# Side chains at the interface of a minibinder and a HEPN domain protein

The target is a HEPN domain-containing protein from Sulfolobaceae.

Target sequence: MNKADILLNEAEIDLKFKCFNKSVSASYFAVRKEIEYLAIKLGSTIPRRDDKLINILKHLGKDKLAEDVLYLYERRKDADYGDTGMDEGIAINCLNIAKIVITEVRRLSQSIT

Starting minibinder sequence: SAALESLADLLEKSDDPEVRRLARKLRRAVRRLERNPNSPAARRIRRRVIKLLVQLYVAVDDVDDDDPSDEEELDAIEERLARQIRRLVQ

Computed backbone of the complex, before any changes:
Amino acid sequence: MNKADILLNEAEIDLKFKCFNKSVSASYFAVRKEIEYLAIKLGSTIPRRDDKLINILKHLGKDKLAEDVLYLYERRKDADYGDTGMDEGIAINCLNIAKIVITEVRRLSQSIT
Amino acid sequence: SAALESLADLLEKSDDPEVRRLARKLRRAVRRLERNPNSPAARRIRRRVIKLLVQLYVAVDDVDDDDPSDEEELDAIEERLARQIRRLVQ
Repeated sequence: MNKADILLNEAEIDLKFKCFNKSVSASYFAVRKEIEYLAIKLGSTIPRRDDKLINILKHLGKDKLAEDVLYLYERRKDADYGDTGMDEGIAINCLNIAKIVITEVRRLSQSIT
Repeated sequence: SAALESLADLLEKSDDPEVRRLARKLRRAVRRLERNPNSPAARRIRRRVIKLLVQLYVAVDDVDDDDPSDEEELDAIEERLARQIRRLVQ
């Protein structure tokens, strides 16, 4: 179980206990960790900025995945720094997107070995 | 391809040692691919070219963030790198 799996599990636990802001944040960071693994597998350093890290997916022809990660990133900023609390609907959506993205990024990582 | 070799030549003039190192690796890989475009090894070399272009994209972006004086020129280089990555993946 890698760190992306751990963070995803924590996002699910937070959701169960109605900790929606924390669930949204963990959902994004689980995905971010998986994209970091992809960058490392490509022989790259990890970019300092989140948007540059996300754009690696776009440049590899995965525009839809990049859009999904950008959505998670924006929701994470709202959850961590914004004035509005995340609700259950947003937290569920972020968790579901995170699960799909992690699966697809792992598939991409294997295809470019 | 002429576009990839031109980009490697441009990047080899960079002030950043890591960018120059990666640019040299890119040029060598591109020339290997051009010599043997239809071999089984070509697929592996193509993947290496893609990886080197991603490494260059990140390395150039790190220089851009650290030194804004060349921002427009570095942004143009980043766009060329992104275009070549997308072309090779497609």

All structures and binding changes described here are computed predictions, not experimental observations.

## Binder helices 3 and 4

What does V89I, which adds a carbon to a side chain in binder helix 4, do to binding?

Prediction: The variant is expected to be a weaker binder. Neither it nor the starting design can be placed reliably on the target, so contacts cannot explain the difference. The starting design remains the parent, the best design so far, on which the next trial builds.

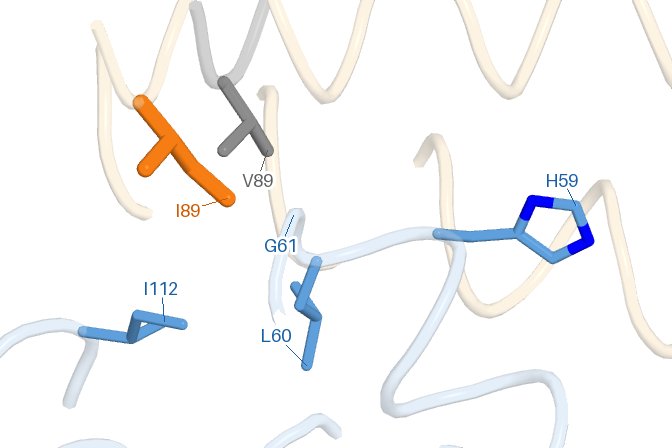
V89I is shown with target His59, Leu60, Gly61 and Ile112, the old side chain in gray, the new one in orange and the target's residues in blue. These views use one predicted model apiece and draw its polar contacts as dashes; a bond that most other predictions lack is treated as absent in the text.

How does the design fare with D62H in helix 3?

Prediction: It is predicted to bind far more tightly and becomes the parent. The binder had no dependable placement with Asp62, but now settles with His62 grazing the target loop at Thr45, Ile46, Pro47 and Arg48. A largely neutral, polar ring may suit this loop better than a short carboxylate.

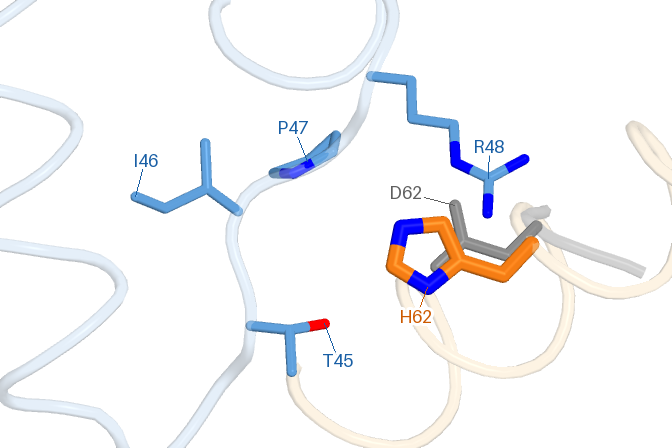
D62H is shown with target Thr45, Ile46, Pro47 and Arg48.

What follows when Q55F puts an aromatic ring in place of a helix 3 amide?

Prediction: This substitution is expected to hurt greatly and is dropped. Binder Gln55 hydrogen-bonds to the backbone of target Leu42 and rests against Gly43 and Ser44. With Phe55, the binding arrangement becomes uncertain, plausibly because the bulky ring offers that backbone no hydrogen bond.

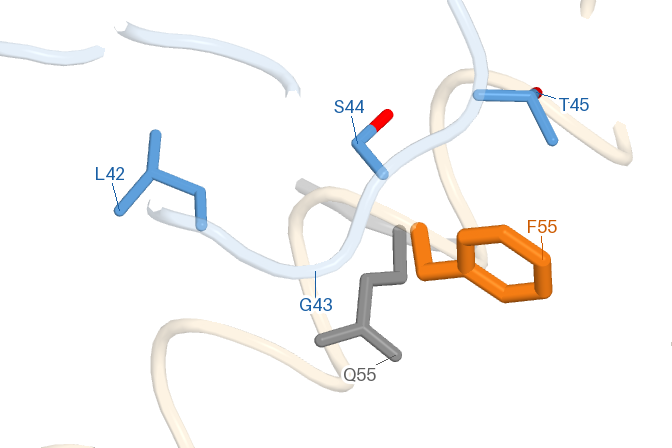
Q55F is shown with target Leu42, Gly43, Ser44 and Thr45.

Does Y57D, also in helix 3, help or hurt?

Prediction: Much weaker binding is predicted, so Tyr57 stays. The binder's tyrosine lies against target His59, whereas the aspartate variant has no well-defined position on the target. A small, charged group probably cannot replace the ring's broad packing surface.

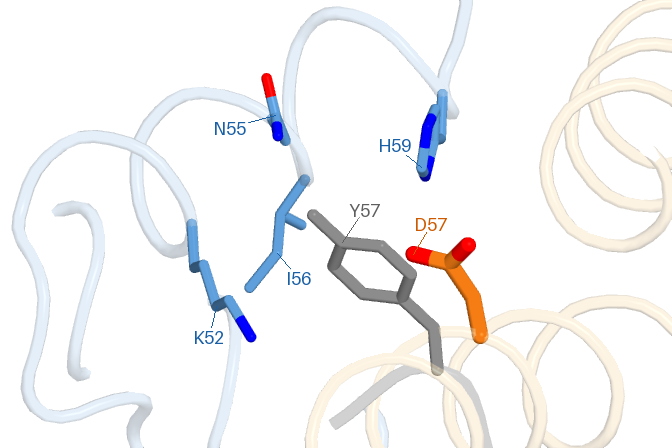
Y57D is shown with target Lys52, Asn55, Ile56 and His59.

## Around target Lys52

What is the effect of D61A, which trims a helix 3 side chain to a methyl group?

Prediction: The variant is expected to be a much stronger binder and becomes the parent. Binder Asp61 both packs against target Lys52 and forms a salt bridge with it, while Ala61 keeps only the packing. Binder Tyr57, one turn away, gains a hydrogen bond to the backbone of target Lys52 and packing against Lys52 and Ile56. The smaller residue seems to let the tyrosine settle in, outweighing the lost charge pair.

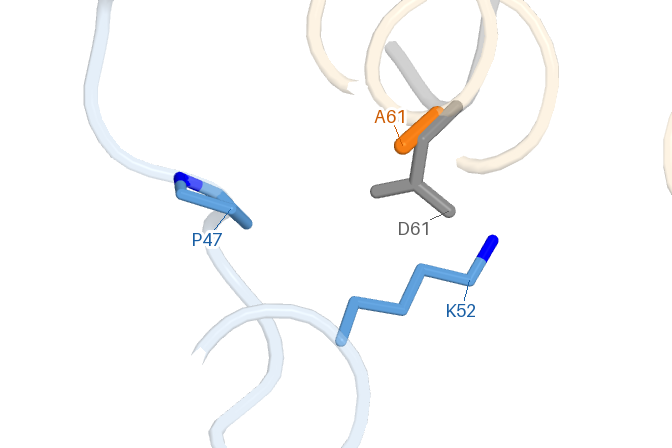
D61A is shown with target Pro47 and Lys52.

And if E78L removes an acid from helix 4?

Prediction: This design is predicted to bind far more weakly and is set aside. Binder Glu78 forms a salt bridge with target Lys52, which Leu78 hardly reaches, and binder Asp64 loses its bridge to that lysine too. Binder Tyr57 gains a hydrogen bond to target His59 but gives up its bond to the Lys52 backbone and its packing against Ile56. Glu78 may therefore hold this whole region in register.

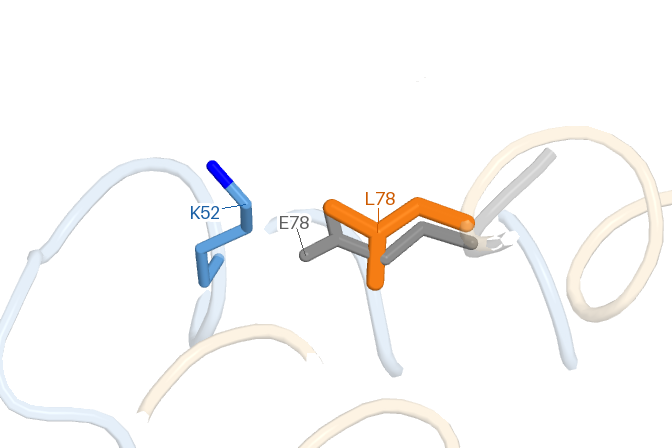
E78L is shown with target Lys52.

## The rim and center of the interface

How does R47M, early in helix 3, compare with the parent?

Prediction: Binding is expected to be about the same, and Arg47 is retained. The binder's arginine only brushes target Ser111 and Ile112, and methionine makes no lasting contact. Binder Val54 picks up packing against target Ile56, without evident net benefit. Position 47 appears too peripheral for its charge to matter much.

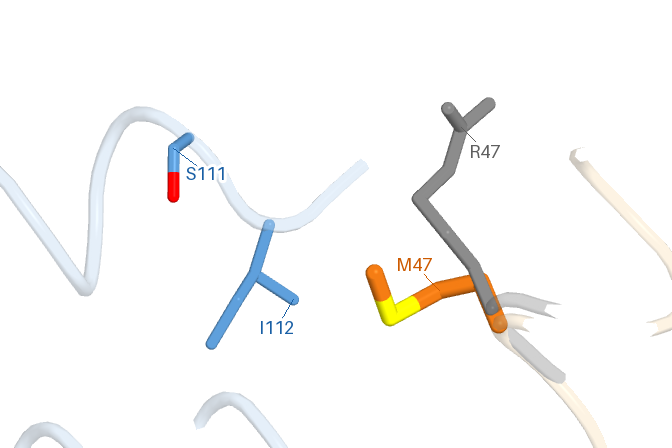
R47M is shown with target Ser111 and Ile112.

What happens when V58E introduces a carboxylate into helix 3?

Prediction: A far weaker binder is expected, so the parent stands. Binder Val58 sits against target Thr45 and Pro47, while the glutamate variant cannot be positioned with confidence. The proline ring and threonine methyl probably favor a compact, nonpolar neighbor over a charge that must shed water to fit.

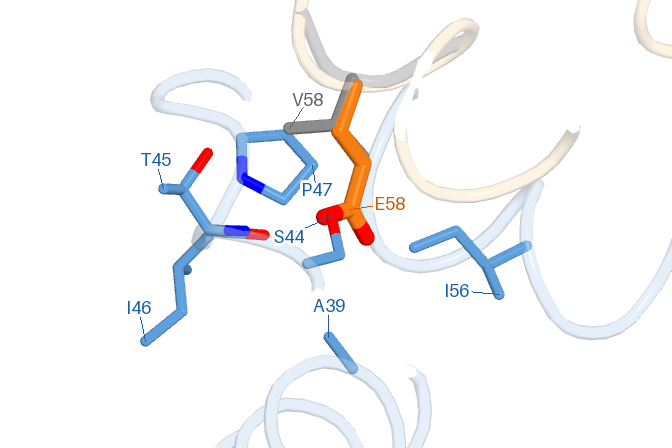
V58E is laid onto the parent's pose, with target Ala39, Ser44, Thr45, Ile46, Pro47 and Ile56.

Does D75F in helix 4 change the outlook?

Prediction: The substitution is expected to be roughly neutral and is not kept. Binder Asp75 has only a glancing contact with target Lys52, and Phe75 finds no steady partner, although binder Val54 gains contact with target Ile56. In this parent, the acid seems to contribute little and the ring adds nothing useful.

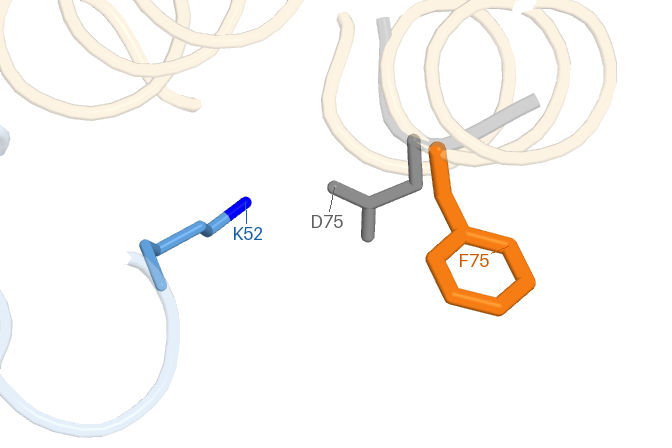
D75F is shown with target Lys52.

What comes of K51L, which puts a shorter, branched side chain in helix 3?

Prediction: It is expected to hurt badly, and Lys51 stays. The binder's lysine lies against target Leu42 and Ile112, but leucine keeps only Leu42. Two new interactions fail to compensate: a hydrogen bond from binder Arg47 to the target Ile112 backbone, and a salt bridge from binder Asp65 to target Lys52. Lysine's long hydrocarbon stem may be what spans the two nonpolar residues.

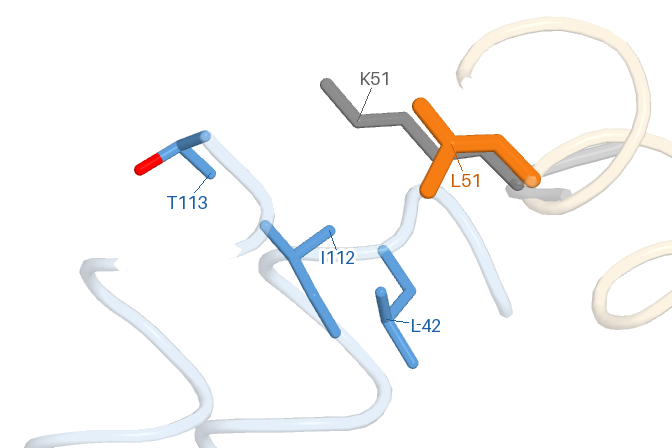
K51L is shown with target Leu42, Ile112 and Thr113.

## The target loop from Thr45 to Arg49

How does H62F, exchanging one ring for another in helix 3, turn out?

Prediction: The variant is predicted to bind much more weakly and is discarded. In the parent, binder His62 hydrogen-bonds to target Thr45 and leans on Pro47. Phe62 instead contacts target Ile46, Pro47 and Arg48, and binder Val58 loses its packing against Thr45. Since aspartate also does poorly here, the position seems to favor a ring that can hydrogen-bond.

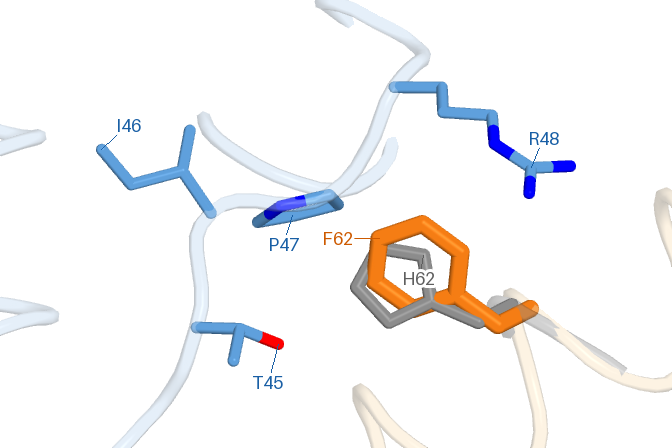
H62F is shown with target Thr45, Ile46, Pro47 and Arg48.

What does lengthening a helix 3 acid through D66E do?

Prediction: Essentially no change in binding is predicted, and the parent is retained. Binder Asp66 forms a salt bridge with target Arg48, whereas Glu66 has no persistent contact. Binder Val54 gains packing against target Ile56. The bridge may be worth little, as is common for charge pairs exposed to water.

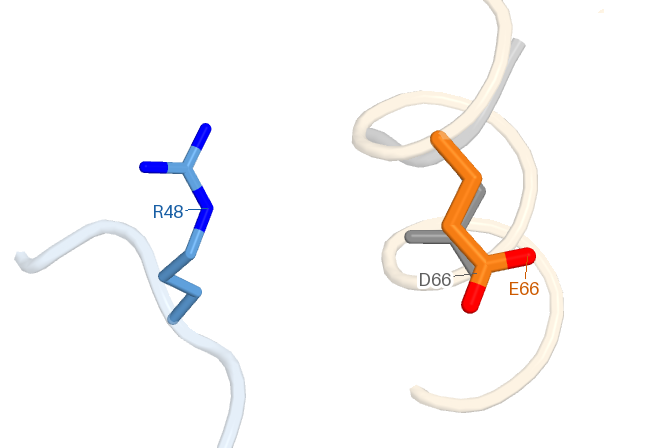
D66E is shown with target Arg48.

What if D66N instead keeps the size and removes the charge?

Prediction: This variant is also expected to bind about as well as the parent, and Asp66 stays. Binder Asn66 loses the bridge to target Arg48 and makes no stable contact of its own. With nothing gained elsewhere, this trial strengthens the inference that the bridge is dispensable.

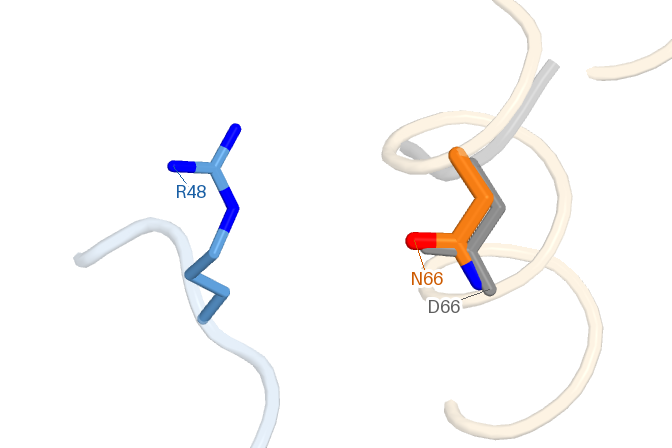
D66N is shown with target Arg48.

How does the neighboring helix 3 substitution D65L fare?

Prediction: It is expected to hurt and is not carried forward. Binder Asp65 only skims target Arg48 and Arg49, while Leu65 packs against both, and binder Val54 gains target Ile56. However, binder His62 trades its hydrogen bond to target Thr45 and packing against Pro47 for a bond to the Ile46 backbone and contact with Arg48. Binder Asp64 also loses its bridge to target Lys52. The added packing apparently comes at the price of better interactions nearby.

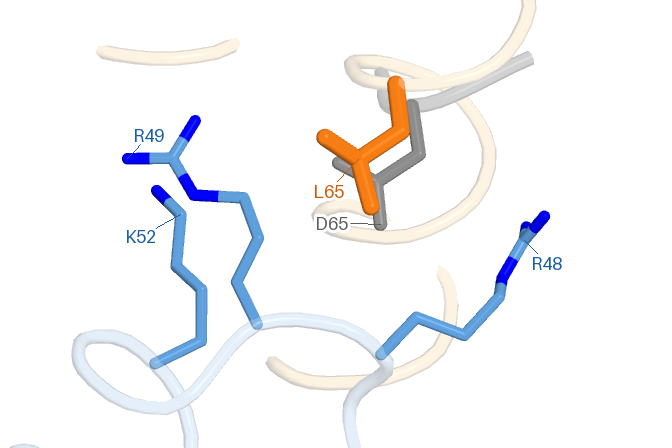
D65L is shown with target Arg48, Arg49 and Lys52.

## Binder helix 3 and the target's helices

What results when D64I replaces a helix 3 acid with a branched hydrocarbon?

Prediction: The design is predicted to bind more tightly and becomes the parent. Binder Asp64 forms a salt bridge with target Lys52, which Ile64 only grazes. Binder Asp75 now bridges to that lysine, while binder Val54 packs against target Ile56 and binder Asp65 against target Arg48. The benefit probably comes from these surrounding adjustments more than from the isoleucine's own contact.

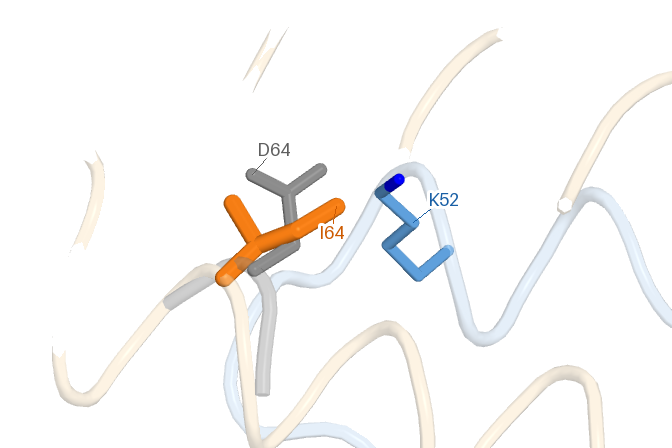
D64I is shown with target Lys52.

What does Y57R do by bringing a positive charge into helix 3?

Prediction: The result is expected to be a far weaker binder, so Tyr57 remains. The binder's tyrosine hydrogen-bonds to the target Lys52 backbone and nestles against Lys52, Ile56 and His59. With arginine, no reliable complex emerges. Both charged replacements fare poorly, suggesting that the ring and its hydroxyl are what fit here.

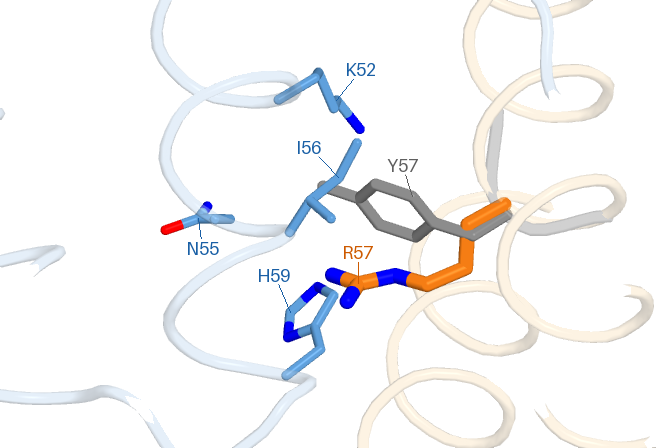
Y57R is laid onto the parent's pose, with target Lys52, Asn55, Ile56 and His59.

How does binding respond to R47I in helix 3?

Prediction: It is expected to stay about level, and the substitution is not kept. Binder Arg47 lightly contacts target Ser111, Ile112 and Thr113, and Ile47 just brushes the latter two. As with methionine, the side chain seems to contribute little from the rim.

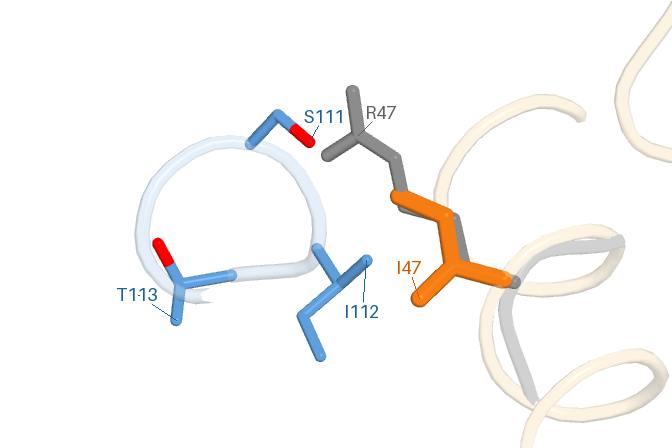
R47I is shown with target Ser111, Ile112 and Thr113.

## The interface as a whole

The best design in the series carries D61A+D62H+D64I and is predicted to bind far more tightly than the starting design.

Final sequence: SAALESLADLLEKSDDPEVRRLARKLRRAVRRLERNPNSPAARRIRRRVIKLLVQLYVAVAHVIDDDPSDEEELDAIEERLARQIRRLVQ

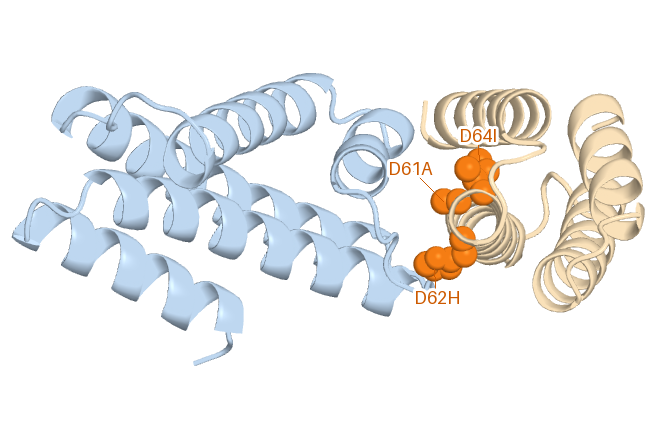
The final complex is shown with the target in pale blue, the binder in pale orange and the side chains of D61A+D62H+D64I as orange spheres.

The predictions favor a binder whose helix 3 fits closely against the target from Leu42 to His59. On the binder, that means a long side chain at Lys51, compact nonpolar ones at Val54 and Val58, and a small one at Ala61. Gln55, Tyr57 and His62 each combine packing with a hydrogen bond, made to the target's Leu42 backbone, Lys52 backbone and Thr45, respectively.

In these models, target Lys52 is best paired with acids on binder helix 4, especially Glu78, with Asp75 joining in, while alanine and isoleucine are preferred to aspartate at binder positions 61 and 64. Helix 4 also offers salt bridges from Glu71 and Arg86 to target Arg49 and Asp63, and packing from Ala82, Ile85 and Val89 over target His59 and Leu60. Of those five binder residues only Val89 is varied, and in a design of uncertain placement, so their preferences remain open.

Binder positions 47 and 66 tolerate the substitutions tried. The predictions argue against placing charge at 57 or 58, and against the hydrophobic replacements tried at 51, 55, 62, 65 and 78, even where they add new contacts.